Engineer: How does a minibinder grip a site made mostly of loops, where exposed tryptophans sit among charged side chains? The target is an endonuclease/exonuclease/phosphatase from Cyanophyceae.

Target: MNSQTLRIATWNLDHPKPGSWQKTPAILQQIEAINADVWILTETNNKAVDLAAKGYEKFTSIEYTDKGLEQNAYTTIWSRLQAPTQIIKTFDPDLSVCIKVSQPIDLMIYGTIITWHGDRGSDGTSKSWEEHYRSIQHHGDDWSRLIQEYSDHKLLVAGDFNQARDGSRWYGTQKGIDLLTAQLDRNHLVCLTDQIQPTNRGNVDHVCISQDLQPFCTASFWNNISDQGVKLSDHNGVFIDLSF

Starting binder: MTLEEFAAKAEEIVNSGASRKEVEAQLAALFLDLINYAKANPDKFVDPDDPEFLFYLEIFDMIEAYLSQVSDEMAFGLDPDEPFKPTPRKREKR

Predicted starting complex, target first:
């Protein structure tokens, strides 16, 4: 058996636009430098950031048009794994996408957004953070369903959680942290990225994985502003290396 | 700094007549200072209905919006050395 490392990265791209001279090329350069095997890109545009020519296959939440810009997606997974890959239904296909692979390990990869403090719900009546709390519950239920249905696979959940988990509460609430912790514990998931401290802001983007895989993982990050001073996104990115 | 001072400083920066490059750098530094303010005052962010918490989020959102504007302008080829002109905005909350 070969000693292998699987690199999985997530990054909120803050609505990249096709035709940006500086920002889009710098984003693509950063993606190439990180060189992940699986990308979970949130708030993306699949025309601006198209990894197909780099050997990745696309699995995406429902694409939409906004102000004439096509191929926006809340979450897109780009995978270069050499195994057959099955897309799995999630509770919210507008926000999330899940894939299942059996190589190099039996793994489900769930890309998502847990909504932010400003979401007022479909009828506009929710208070600040209320939809964040509801979203946490819905995600926890969906993870539990998937674990039960595909019990021979481990689960990785990644994306924009809109919540700091480093104890500072610079973004998030104690209630939201407690609720998400309860759902992670319920599903035997651990957050690998909670202590990441980017240089230019705090981190709200996370990778959580089945707890028995934690000893084989390391986590790292990159900053939202490049070494050349180009702002790539409002968010830093994070990745994990899973060794097996 | 107080939250009122963060709000006043953000408005001063965007209305200063400084170049896009200077405005972006100053707003980025102020945003980091705001984040560090919140990290140093964790007990202030317990109740999501607290007016101070809501005000913090308003300032957070305002600075990010101006950062996005100035960054996008330069990314689309506008001259970094020309003065920044903020777009007056009222955000629709969703």
């Amino acid at each position: 058996m070969n000693s292998q490392t699987l690199r999985i990265a997530t990054w909120n791209l803050d609505h990249p636009k096709p035709g940006s001279w500086q920002k889009t090329p710098a984003i693509l350069q950063q993606i190439e430098a990180i060189n992940a095997d699986v990308w979970i890109l949130t708030e993306t545009n699949n025309k601006a950031v198209d990894l197909a020519a780099k050997g990745y296959e696309k699995f995406t939440s429902i694409e939409y048009t906004d102000k004439g810009l096509e191929q926006n997606a809340y979450t897109t997974i780009w995978s270069r794994l050499q195994a057959p890959t099955q897309i799995i239904k999630t509770f919210d296909p507008d926000l999330s996408v899940c894939i299942k692979v059996s190589q190099p390990i039996d793994l489900m990869i769930y890309g998502t957004i847990i909504t932010w403090h400003g979401d007022r719900g479909s009828d506009g009546t929710s208070k600040s953070w209320e939809e964040h709390y509801r979203s946490i519950q819905h995600h926890g239920d969906d993870w539990s369903r998937l674990i039960q249905e595909y019990s021979d696979h481990k689960l990785l959940v990644a994306g924009d959680f809109n919540q700091a988990r480093d104890g500072s509460r610079w973004y998030g609430t104690q209630k939201g942290i407690d609720l998400l912790t309860a759902q992670l514990d319920r599903n035997h998931l651990v957050c690998l990225t909670d202590q990441i401290q980017p240089t230019n802001r705090g981190n709200v983007d996370h990778v959580c994985i089945s707890q028995d895989l934690q000893p084989f993982c390391t986590a790292s990050f990159w900053n939202n502003i490049s070494d050349q001073g180009v702002k790539l996104s409002d968010h830093n990115g994070v990745f994990i290396d899973l060794s097996f | 700094m107080t939250l009122e001072e963060f709000a006043a400083k953000a408005e001063e920066i965007v209305n200063s007549g400084a170049s896009r490059k200077e405005v972006e750098a100053q707003l980025a530094a102020l945003f980091l200072d705001l984040i560090n303010y919140a990290k140093a005052n964790p007990d202030k962010f317990v109740d999501p209905d607290d007016p101070e918490f809501l005000f913090y989020l308003e300032i957070f959102d305002m600075i990010e919006a101006y950062l996005s504007q100035v960054s996008d302008e330069m990314a689309f080829g506008l001259d970094p050395d020309e003065p920044f002109k903020p777009t007056p905005r009222k955000r629709e909350k969703r």

Analyst: It has to cover the rings while accommodating their polar neighbors. The structures, and every verdict on whether binding rises, falls or holds, are computed rather than measured. Each mutant is built on and compared with the best design so far, the reference.

Engineer: Binder A38, in helix 2, rests against target W170. What does A38M do?

Analyst: Predicted binding is sharply reduced, and no reliable bound arrangement emerges. The longer side chain may be hard to accommodate in this particular sequence.

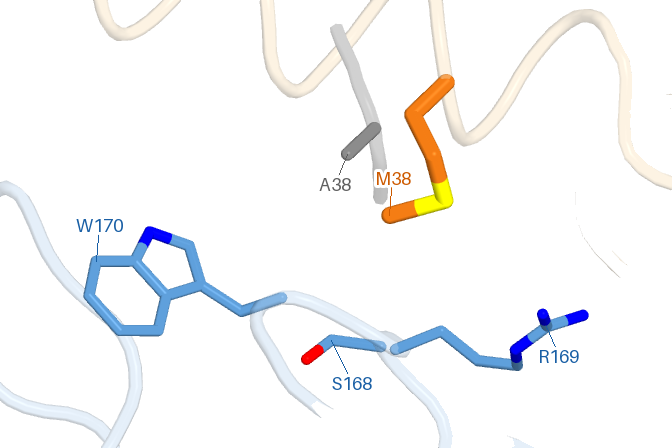
A38M near target S168, R169 and W170, with the old side chain gray, the new one orange and target residues blue. Dashes in these pictures mark polar contacts in a single prediction; the text goes by what most predictions agree on, which may be fewer bonds.

Engineer: And P42K/M74I/D81N? P42 in helix 2 grazes target S168 and R169, M74 in helix 3 grazes target Q22, and loop residue D81 has no lasting contact.

Analyst: Predicted binding is improved, making this the reference. K42 hydrogen-bonds to the backbone of target G167, lies against R169 and bonds to it through its own backbone. I74 and N81 add no contacts. Binder L57 gains target W129, while binder K39 loses its hydrogen bond to target Q197. K42 is a plausible contributor, but the three mutations cannot be separated.

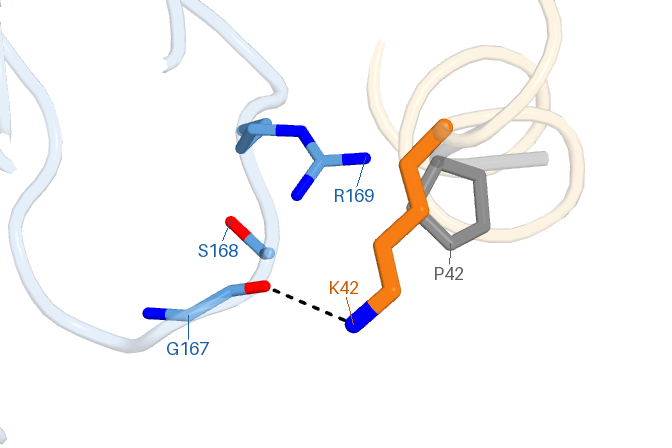
P42K beside target G167, S168 and R169.

Engineer: What about A38M on this background, again replacing the alanine against target W170?

Analyst: Here predicted binding is improved, and M38 is carried forward. It also sits against W170, where flexible methionine could cover more of the ring. The preceding mutations evidently change what fits, perhaps because removing proline one turn away relaxes the helix end.

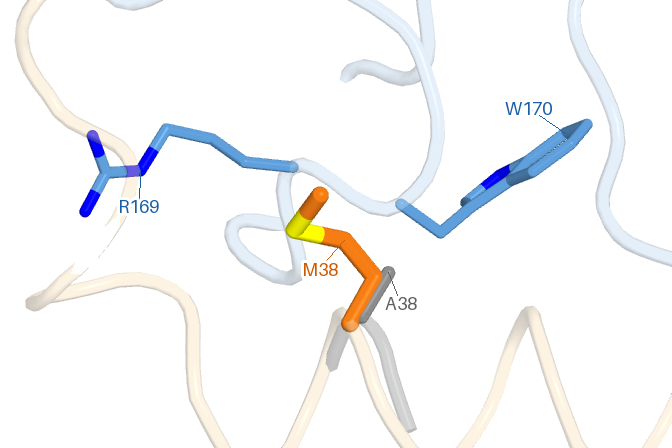
A38M beside target R169 and W170.

Engineer: Binder E92, in the tail, has no persistent partner. How does E92R fare?

Analyst: It leaves predicted binding essentially unchanged, so the reference stays. R92 only brushes target W116, probably too lightly to matter.

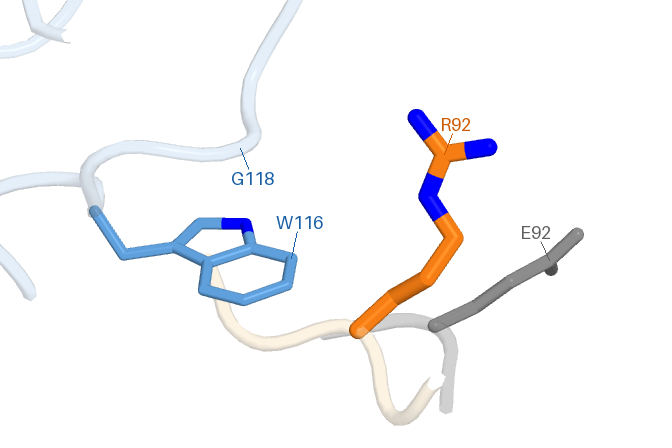
E92R with target W116 and G118.

Engineer: K42L replaces the lysine that contacts target G167, S168 and R169. What happens?

Analyst: Predicted binding is greatly reduced, with no dependable placement of the binder. A branched, greasy side chain may fit poorly against this polar loop.

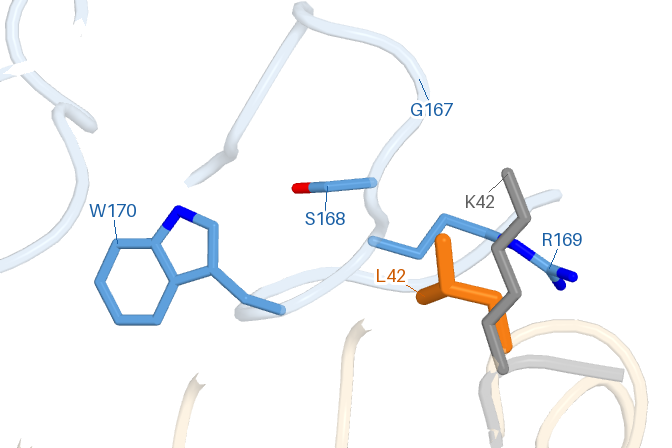
K42L overlaid on the reference pose, with target G167, S168, R169 and W170.

Engineer: And F45V, at a binder loop residue that just reaches target R169?

Analyst: Predicted binding is much reduced. V45 keeps that faint contact and binder F53 gains packing against target W129, so the contacts don't explain the loss. The phenylalanine may support the binder's own fold.

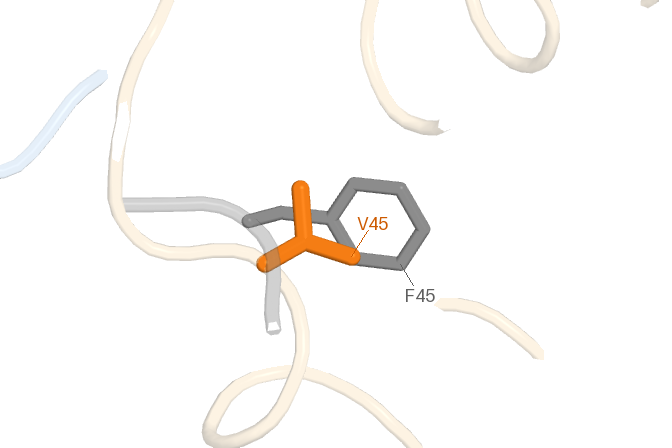
F45V, with no target residue near enough to draw.

Engineer: E24, in helix 2, skims target K231. What comes of E24A?

Analyst: A large reduction in predicted binding. A24 has no stable target contact, though binder F53 again gains target W129. The glutamate might supply longer-range attraction to the lysine or stabilize the binder.

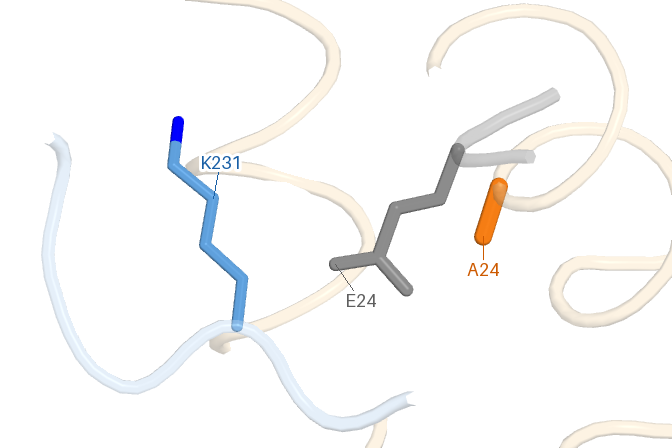
E24A near target K231.

Engineer: Consider E24L/D49L/L67V. E24 and helix 3's L67 lightly touch target K231, as loop residue D49 does target K127.

Analyst: Together they strongly reduce predicted binding, leaving no convincing complex. Removing two acids near target lysines could be costly, but no single mutation can be blamed.

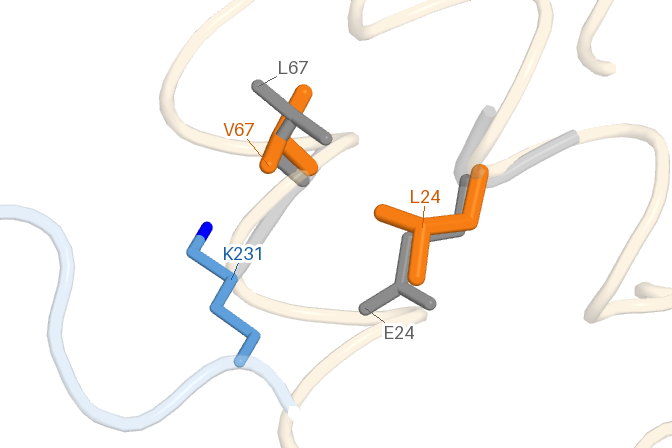
L67V and E24L overlaid on the reference pose, with target K231.

Engineer: What about E92D, shortening the tail glutamate that lacks a regular partner?

Analyst: Predicted binding is about the same, and E92 stays. D92 finds no steady partner either, which suggests a tolerant position.

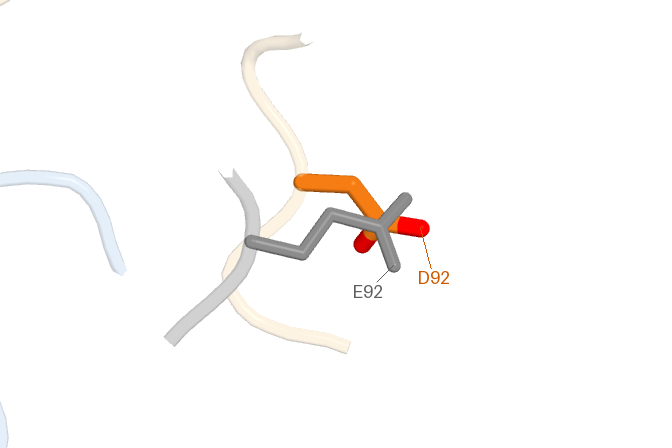
E92D, with no target residue within drawing range.

Engineer: And D49Q alone, at the aspartate grazing target K127?

Analyst: Predicted binding is heavily reduced, and the binder's placement becomes uncertain. Glutamine is polar but neutral, so the charge, or aspartate's ability to shape a loop, may matter more than the slight contact suggests.

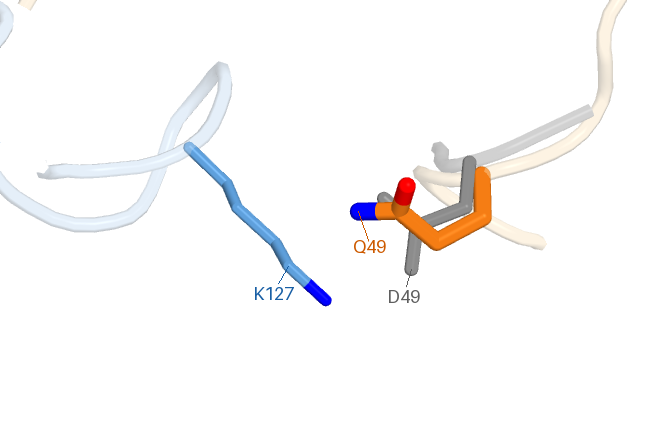
D49Q overlaid on the reference pose, with target K127.

Engineer: K42A trims away the side chain that hydrogen-bonds to target G167 and lies along S168 and R169. What follows?

Analyst: Predicted binding is roughly unchanged, and the reference keeps K42. A42 still nestles against target R169. Lysine's charge and side-chain hydrogen bond therefore look dispensable, and leucine's problem was more likely its shape or greasy bulk.

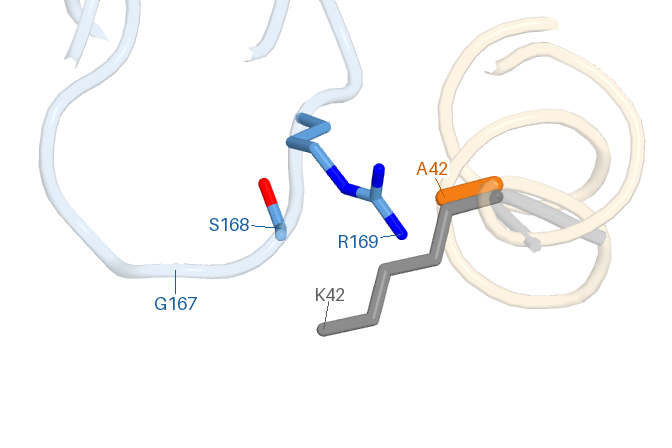
K42A beside target G167, S168 and R169.

Engineer: What if K42D replaces the lysine against that same target loop?

Analyst: That severely reduces predicted binding, and no trustworthy pose remains. Although target R169 is positive, a short acid may sit badly near backbone carbonyls or repel the binder's neighboring D43.

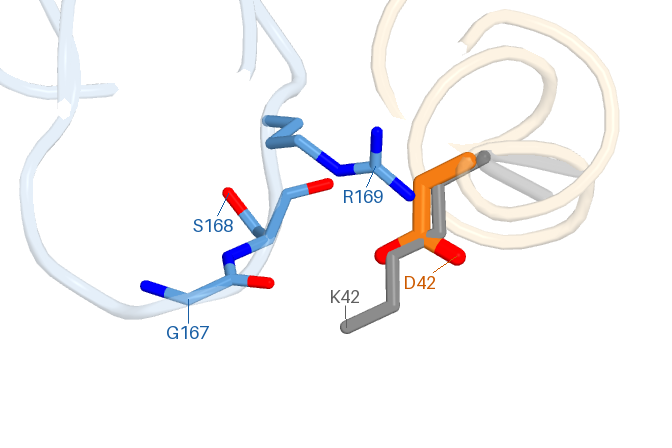
K42D overlaid on the reference pose, with target G167, S168 and R169.

Engineer: K39, in helix 2, lies against target S168 and W170. How does K39L do?

Analyst: Predicted binding is reduced by a wide margin, with no well-defined docking. Lysine can lay its carbon chain on a ring while keeping its tip in water, a combination leucine probably cannot replace.

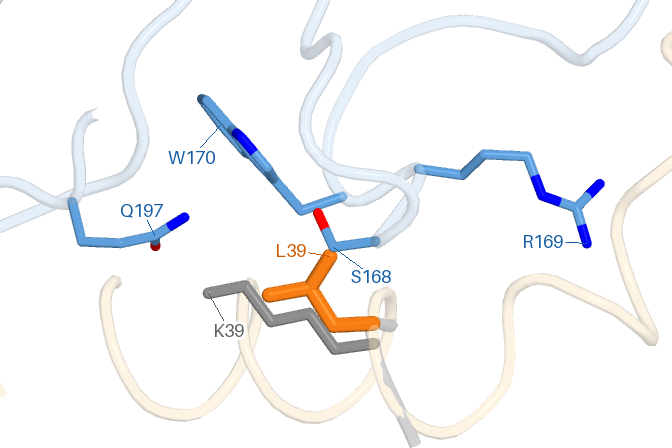
K39L overlaid on the reference pose, with target S168, R169, W170 and Q197.

Engineer: F60, in helix 3, presses on target W170 and Y171. What about F60L?

Analyst: Predicted binding is improved, and this mutant becomes the reference. L60 keeps only Y171. Binder F53 gains target W129, while binder S71 loses target K231. A smaller hydrophobic side chain may let the helix settle better among the target's rings.

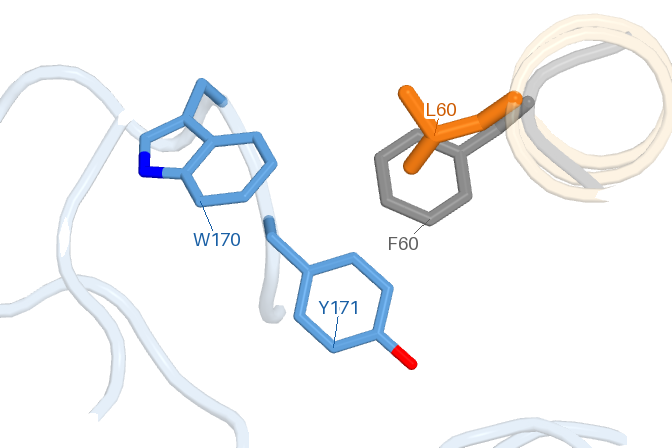
F60L beside target W170 and Y171.

Engineer: And F31E/Y56Q/S68M? F31 in helix 2 leans on target R201. In helix 3, Y56 contacts target W170 and hydrogen-bonds to its backbone, while S68 skirts target D14, K231 and D234.

Analyst: Predicted binding is steeply reduced. Binder E31 and E64 gain salt bridges to target R201 and K231, respectively, but Q56 loses its hold, M68 merely brushes target D14, and binder L60 loses target Y171. The new charge pairs apparently cannot repay the lost packing and hydrogen bond, though each mutation's share is unknown.

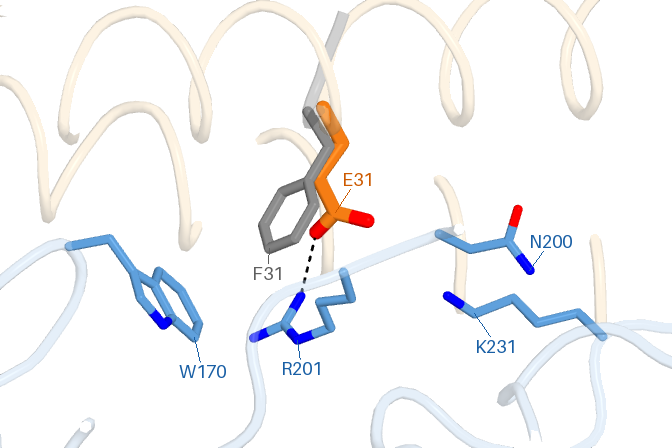
F31E with target W170, N200, R201 and K231.

Engineer: Which design is best overall?

Analyst: The one carrying A38M/P42K/F60L/M74I/D81N. Its predicted binding is greatly improved over the start, and its interface is modelled with confidence.

Final binder: MTLEEFAAKAEEIVNSGASRKEVEAQLAALFLDLINYMKANKDKFVDPDDPEFLFYLEILDMIEAYLSQVSDEIAFGLDPNEPFKPTPRKREKR

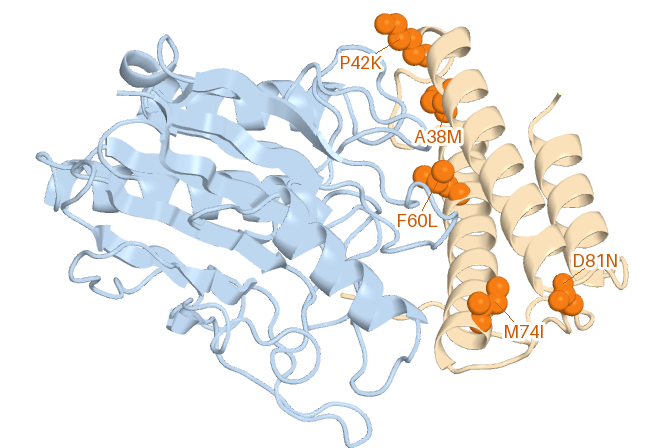
The final complex, with the target pale blue, the binder pale orange and side chains that differ from the start as orange spheres.

Engineer: So what does this target want from a binder?

Analyst: The predictions favor well-fitted hydrophobic cover for its aromatic loops. Binder I35, M38, K39 and Y56 surround target W170, with Y56 also bonding to its backbone. Binder F53 and L57 cover target W129, L57 and L60 meet target Y171, and F31 leans on target R201. Leucine is preferred to phenylalanine at 60, while methionine at 38 helps only once P42K/M74I/D81N is present.

Polar contacts border this patch: binder D43 with target R169, D61 with target H117, and D72 with target K17, though no mutant tests them. At binder position 42, the predictions favor lysine or alanine over leucine or aspartate, and position 92 accepts either charge. They disfavor leucine at 39, the combined swap that removes the rings at 31 and 56, and treating E24, F45 or D49 as expendable just because they hardly touch the target.